Engineer: The target is pyridoxamine 5'-phosphate oxidase from Prauserella marina: MEQVDDRTALRLLSSVAYGRLAYSRHALPTIRPVNHLLDNGNILVYSRIDDGLDGAAGQIVAYEADSIGTAGELDWNVVVTGKAQLVGDDLAAAWFTKLLGIGAGPEPGTVLRISAELVAGYALPGEPG

The starting design is an 86-residue minibinder: MSLVQRSIELMPNPERPEEPRRAIELIEEGGDRFADEYIEYLKENGNPEQRRRAEEYERDPEALYEVLEELKEIARKLEERLRRRQ

Folding the sequences together gives this model.
Amino acid sequence: MEQVDDRTALRLLSSVAYGRLAYSRHALPTIRPVNHLLDNGNILVYSRIDDGLDGAAGQIVAYEADSIGTAGELDWNVVVTGKAQLVGDDLAAAWFTKLLGIGAGPEPGTVLRISAELVAGYALPGEPG
Amino acid sequence: MSLVQRSIELMPNPERPEEPRRAIELIEEGGDRFADEYIEYLKENGNPEQRRRAEEYERDPEALYEVLEELKEIARKLEERLRRRQ
Repeated sequence: MEQVDDRTALRLLSSVAYGRLAYSRHALPTIRPVNHLLDNGNILVYSRIDDGLDGAAGQIVAYEADSIGTAGELDWNVVVTGKAQLVGDDLAAAWFTKLLGIGAGPEPGTVLRISAELVAGYALPGEPG
Repeated sequence: MSLVQRSIELMPNPERPEEPRRAIELIEEGGDRFADEYIEYLKENGNPEQRRRAEEYERDPEALYEVLEELKEIARKLEERLRRRQ
């Protein structure tokens, strides 16, 4: 696989709905599969149920997405590194939950925003997906 | 930048009541344009369920406008909270 530019990497990431959030919990690495979407060059990650994503808030995290879930093959992967910030006000979280149609249960899900500070994307040559 | 993206920039961590107030104004001033951009936002950025919901909104504008009214109501509550805090 060859490295692609940041714009291509983010486009590839936006072509799938979920990835893996890596962060530290009690000084141990933790990985959680989460849903995402791009928002003006940043990444919104969320869960349809309360699964404790708030533990990543305030950290520098890594977020990975790849082609395996849709293509069945590792044609590309993208890792984004950046600061995770909790959408912390309950009314703000409710606004995003309503906007995005997530958190189908009675309570709003957790929403984190990851700044795309470092983007590393890799893809097979000449194949856009 | 779309009206939806402008609203999204205002809402994650608002500190001043003018921020949710402006998000309300973008919905109200945008009218049908905001509604069209919201459908497009879900189609371009959403997961399969959100894309399906966008298609449902295309067929049921009343349901779409109910969501937009709820977004404004939540933003109004947030504006009020922030005004009480200064």

How does it sit?

Analyst: All structures and binding outcomes here are computed predictions, not measurements. Binder helices 1 and 5 meet a target helix carrying Leu91, Trp95, Phe96, Lys98 and Leu99, with the binder's Ile8, Leu71, Ile74 and Leu78 supplying hydrophobic contacts. Binder Glu9, Glu70 and Arg81 form salt bridges with target Arg113, Lys98 and the Asp89/Asp90 pair, respectively.

Engineer: What does p.Lys77Leu do in the binder?

Analyst: Lys77, on helix 5, rests against target Leu91. The mutant performs about the same in silico, so the start remains the working design. Leucine keeps the contact, suggesting that lysine's hydrocarbon stem already suffices.

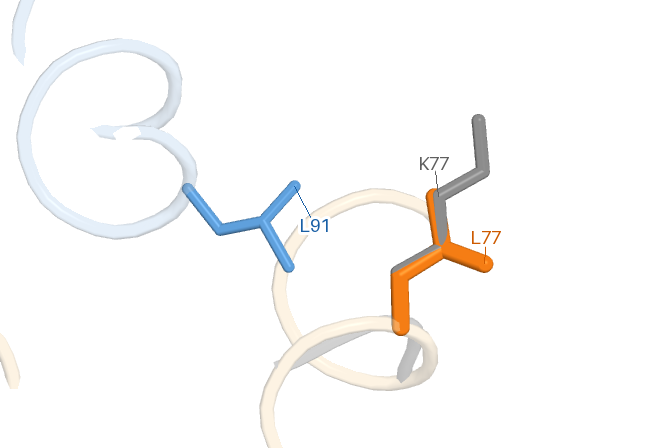
The p.Lys77Leu substitution beside target Leu91, with the old side chain gray, the new one orange and the target blue. Each close-up shows one of several predicted models, with close polar atoms joined by dashes; the text goes by what most predictions agree on, which may be fewer bonds.

Engineer: And p.Tyr38Trp?

Analyst: Tyr38, on helix 3, touches target Leu99 and hydrogen-bonds to its backbone. Predicted binding is essentially unchanged, and tyrosine stays. Tryptophan makes both interactions too, so the larger ring apparently adds little.

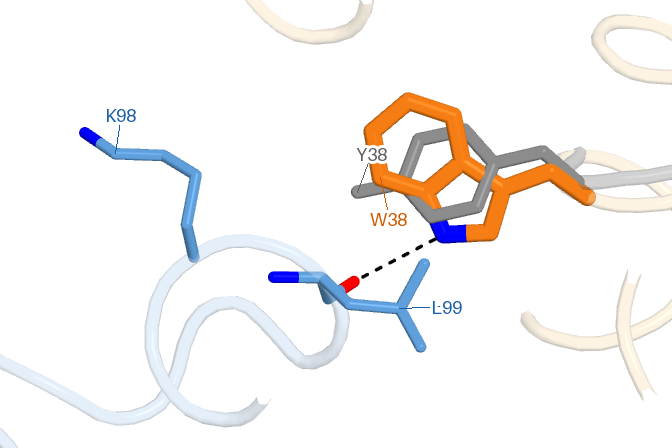
The p.Tyr38Trp substitution with target Lys98 and Leu99.

Engineer: What about p.Asn13Leu + p.Leu42Val + p.Ala75Leu?

Analyst: Loop residue Asn13 grazes target residues 86 to 88, while Leu42 and Ala75 skim target Leu99 and Trp95, respectively. This mutant underperforms in silico and is dropped. Val42 reaches target Ile102 and Leu75 meets target Trp95, but binder Leu71 loses its backbone hydrogen bond to that tryptophan. Added bulk may disturb the fit, though no substitution is isolated.

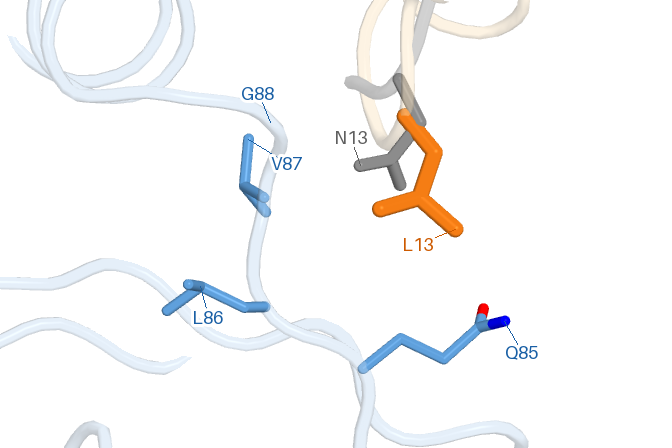
The p.Asn13Leu substitution with target Gln85, Leu86, Val87 and Gly88.

Engineer: How does p.Met11Val + p.Arg53Ser fare?

Analyst: Met11, on helix 1, lies against target Trp95 and Phe96, and Arg53, on helix 4, hydrogen-bonds to target Gly101's backbone. The mutant is a poorer predicted binder and is set aside. Val11 touches target Asp39 and Phe96, while Ser53 makes scant contact. The binder shifts and its Ser7 and Ile8 leave target Trp95, which may explain the decline.

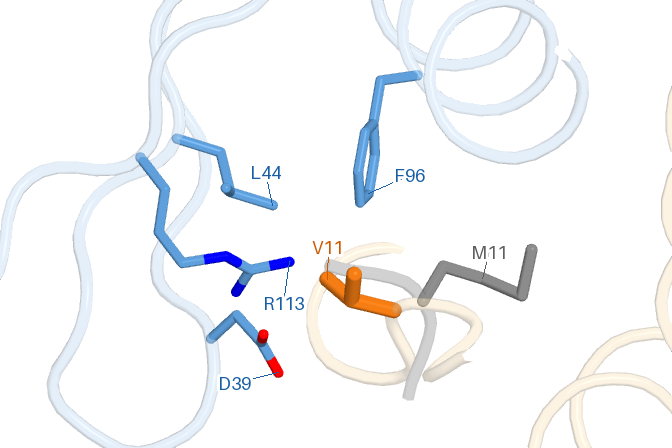
The p.Met11Val substitution with target Asp39, Leu44, Phe96 and Arg113.

Engineer: And p.Leu78Ile?

Analyst: Leu78, on helix 5, contacts target Leu91 and Ala92. By the model, this mutant is less likely to bind, so leucine stays. Isoleucine retains only Leu91, and the hold on target Trp95 loosens. Branching nearer the backbone probably fits less well here.

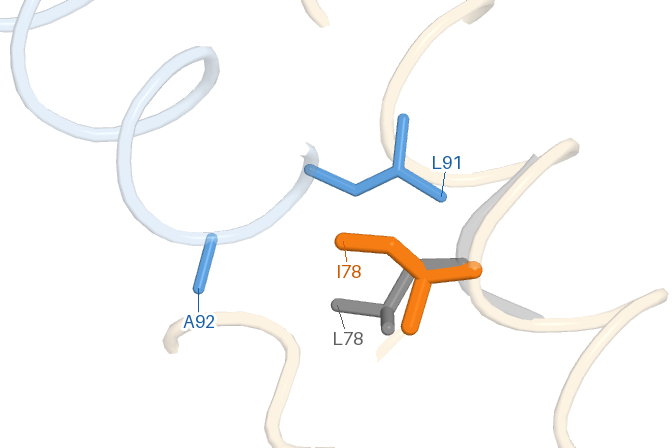
The p.Leu78Ile substitution with target Leu91 and Ala92.

Engineer: What happens with p.Pro12Tyr?

Analyst: Pro12 ends helix 1, against target Phe96. The mutant outperforms the start in silico and becomes the working design. Tyr12 lies against target Val87 and Arg113, hydrogen-bonds to target Gln85 and pairs backbones with target Gly88. The ring's reach and polar tip probably help, as may freeing the backbone from proline's constraint.

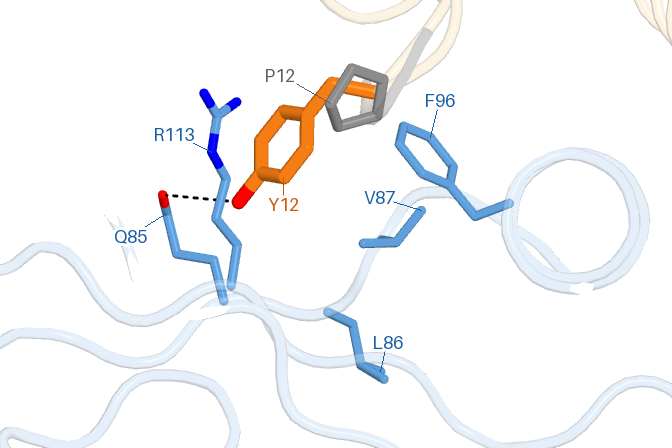
The p.Pro12Tyr substitution with target Gln85, Val87, Phe96 and Arg113.

Engineer: And p.Lys77Glu?

Analyst: Lys77 still touches target Leu91. The mutant is about as likely to bind, by the model, and is not adopted. Glutamate preserves the contact, as leucine does, so charge seems unimportant here.

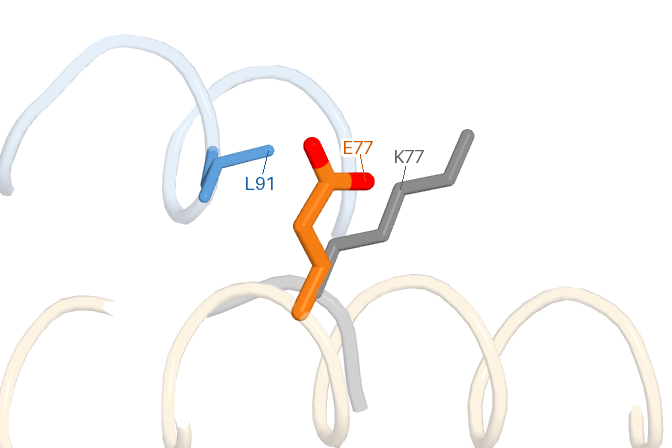
The p.Lys77Glu substitution beside target Leu91.

Engineer: What about p.Glu9Gln + p.Tyr38Met + p.Arg51Ala?

Analyst: Glu9 pairs with target Arg113 but sits near the like-charged target Asp39. Tyr38 bonds to target Leu99's backbone, and Arg51 brushes target Ser14 and Ser15. The result is a poorer predicted binder, so the working design stands. Gln9 and Ala51 make no lasting contact, and Met38 touches Leu99 without the hydrogen bond. Lost polar interactions plausibly share the blame.

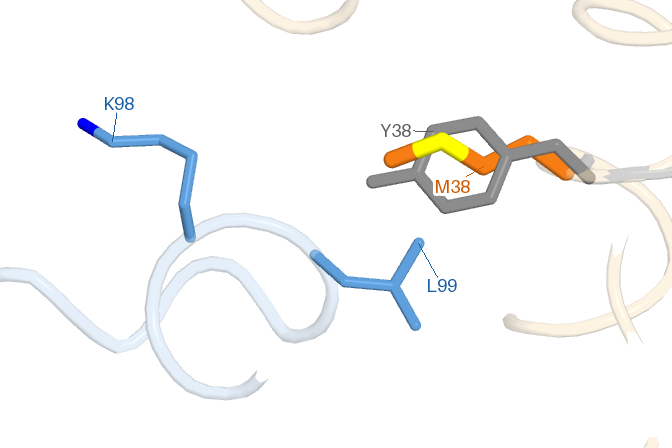
The p.Tyr38Met substitution with target Lys98 and Leu99.

Engineer: And p.Ser7His?

Analyst: Ser7, on helix 1, sits against target Trp95. This one underperforms in silico and is discarded. Histidine adds a hydrogen bond to that tryptophan, but binder Ile8 loses target Phe96 and binder Glu9 its salt bridge. The larger side chain may nudge the helix out of place.

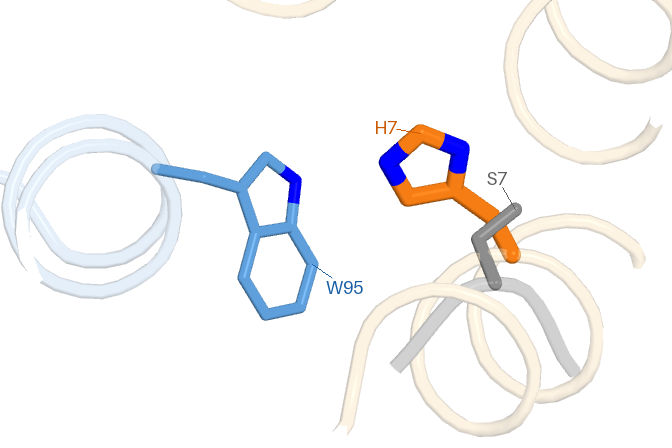
The p.Ser7His substitution beside target Trp95.

Engineer: How about p.Tyr12Arg + p.Asn47Ser?

Analyst: Tyr12 engages target Gln85, Val87, Gly88 and Arg113. Loop residue Asn47 touches target Ala17 and hydrogen-bonds to the target's Tyr46 and His36 backbone. The mutant is far less likely to bind, by the model, and is rejected. Both positions lose their hydrogen bonds, and Arg12 sits against the positive target Arg113. Repulsion and serine's shorter reach could both contribute.

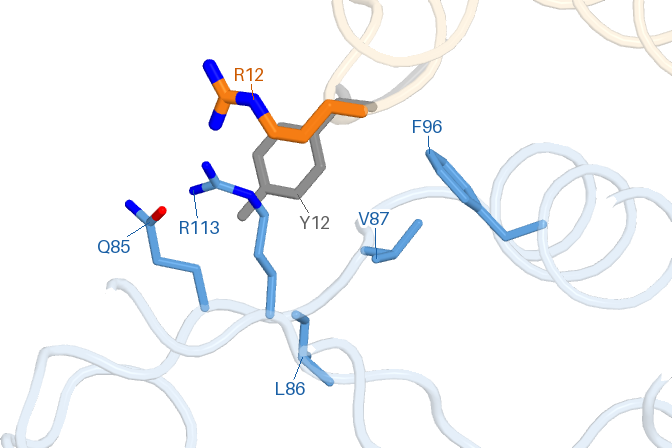
The p.Tyr12Arg substitution with target Gln85, Val87, Phe96 and Arg113.

Engineer: And p.Arg53Tyr + p.Arg81Tyr?

Analyst: Arg53 bonds to target Gly101's backbone, while Arg81, on helix 5, bridges target Asp89 and Asp90 and touches target Leu91. The pair underperforms in silico and is not kept. Tyr53 preserves its hydrogen bond, but neutral Tyr81 hardly reaches the target, making the lost salt bridges the likelier cause.

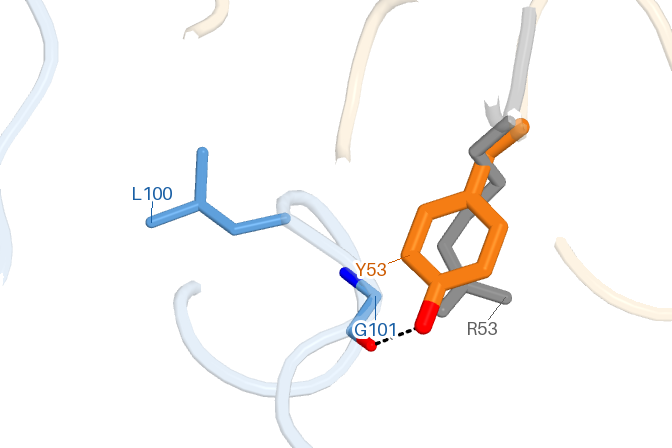
The p.Arg53Tyr substitution with target Leu100 and Gly101.

Engineer: What does p.Met11Leu + p.Gln50Thr + p.Lys77Glu do?

Analyst: Met11 touches target Trp95, and Lys77 target Leu91. Gln50, on helix 4, meets target Leu37 and bonds to target Leu100's backbone. This is a better predicted binder, and all three substitutions enter the working design. Leu11 and Glu77 keep their contacts, while Thr50 loses the bond. Binder Tyr12 trades its bonds to target Gln85 and Gly88 for one to target Asp39, and settles against target Leu44 and Phe96. That repacking may be the benefit, but no single substitution can be credited.

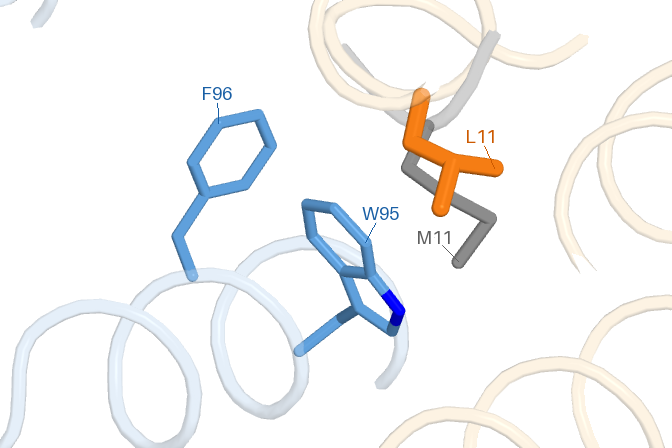
The p.Met11Leu substitution with target Trp95 and Phe96.

Engineer: And p.Pro14Gln?

Analyst: Loop residue Pro14 touches target Ala92. The mutant roughly ties in silico, so proline stays. Glutamine keeps that contact, which apparently does not require a ring.

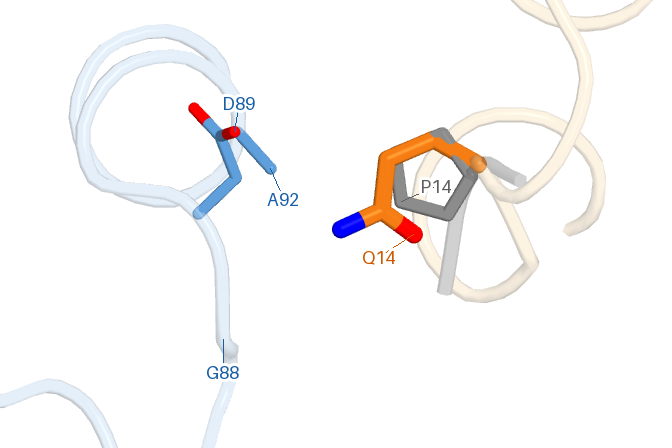
The p.Pro14Gln substitution with target Gly88, Asp89 and Ala92.

Engineer: What about p.Gly46Thr + p.Leu71Tyr?

Analyst: Loop residue Gly46 pairs backbones with target Leu38. Leu71, on helix 5, nestles among target Trp95, Lys98 and Leu99, its backbone bonding to the tryptophan. The mutant is a much poorer predicted binder and is dropped. Thr46 bonds instead to the backbone of target Ser14 and Ser15, and Tyr71 merely touches Trp95. Either site may lack room for a larger residue.

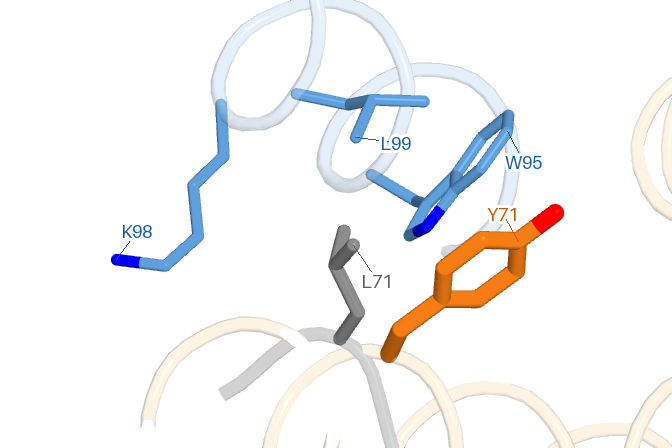
The p.Leu71Tyr substitution with target Trp95, Lys98 and Leu99.

Engineer: And p.Arg52Glu + p.Arg53Leu?

Analyst: On helix 4, Arg52 has no consistent partner, and Arg53 now just leans on target Gly101. By the model, the mutant is more likely to bind, and it becomes the working design. Glu52 also lacks a partner, and Leu53 only skims target Leu100 and Gly101. The contacts do not explain the gain.

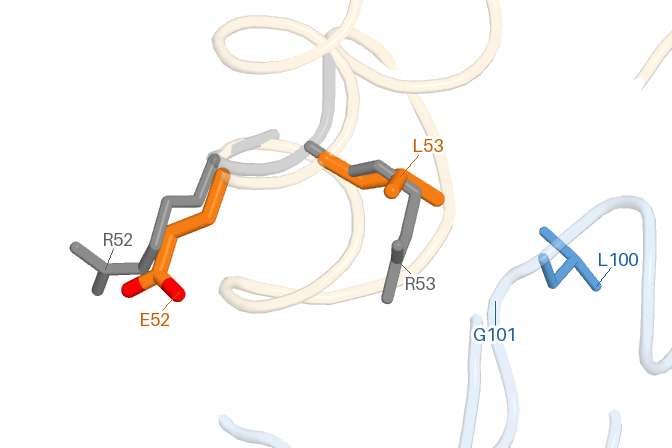
The p.Arg52Glu + p.Arg53Leu substitutions with target Leu100 and Gly101.

Engineer: How does p.Arg51Gln + p.Arg81Pro fare?

Analyst: Arg51 now hydrogen-bonds to target Ser14, and Arg81 still bridges target Asp89 and Asp90. The mutant underperforms by a wide margin in silico and is rejected. Neither new residue holds a target contact. Those losses probably matter, and proline may also distort helix 5.

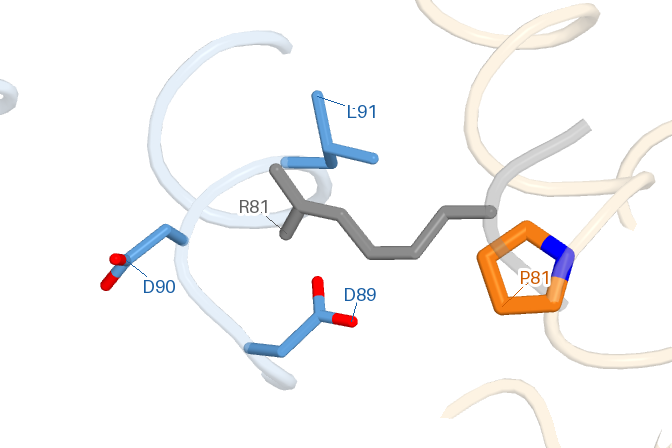
The p.Arg81Pro substitution with target Asp89, Asp90 and Leu91.

Engineer: Which design is best overall?

Analyst: The one carrying p.Met11Leu + p.Pro12Tyr + p.Gln50Thr + p.Arg52Glu + p.Arg53Leu + p.Lys77Glu. It far outperforms the start in silico, with a confidently predicted interface. Its sequence is: MSLVQRSIELLYNPERPEEPRRAIELIEEGGDRFADEYIEYLKENGNPETRELAEEYERDPEALYEVLEELKEIARELEERLRRRQ

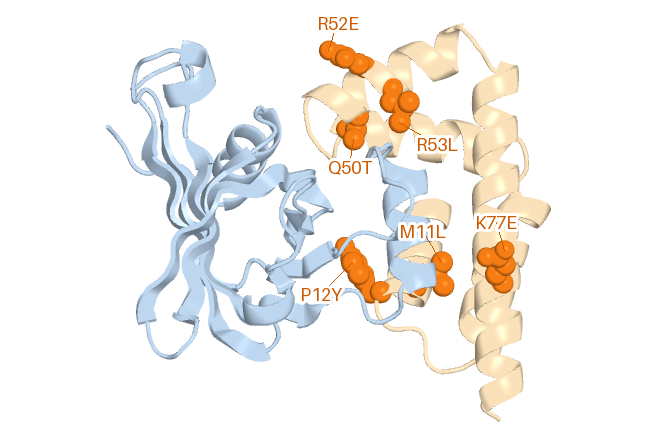
The final complex, with the target pale blue, the binder pale orange and side chains that differ from the start as orange spheres.

Engineer: So what does this target want from a binder?

Analyst: The predictions favor aliphatic side chains at binder positions 8, 11, 71, 74 and 78, fitted around the target helix from Leu91 to Leu99, with leucine preferred over isoleucine at 78. Tyrosine at binder position 12 gives the clearest single gain, combining a broad ring with a hydrogen-bonding tip.

Around that core, they favor keeping binder Arg81 opposite target Asp89 and Asp90, and an aromatic hydrogen-bond donor at binder position 38. Binder Gly46, Asn47 and Arg51 bond to target Leu38, His36 and Ser14, respectively, and also look worth preserving, although the evidence for these polar anchors comes mostly from combined substitutions. Binder positions 14 and 77 tolerate the replacements tried.

The predictions argue against extra bulk at binder position 7 and, less directly, against larger residues at 46 and 71, positive charge at 12 and proline at 81. An added contact seems of little value if it loosens the fit around target Trp95 and Phe96.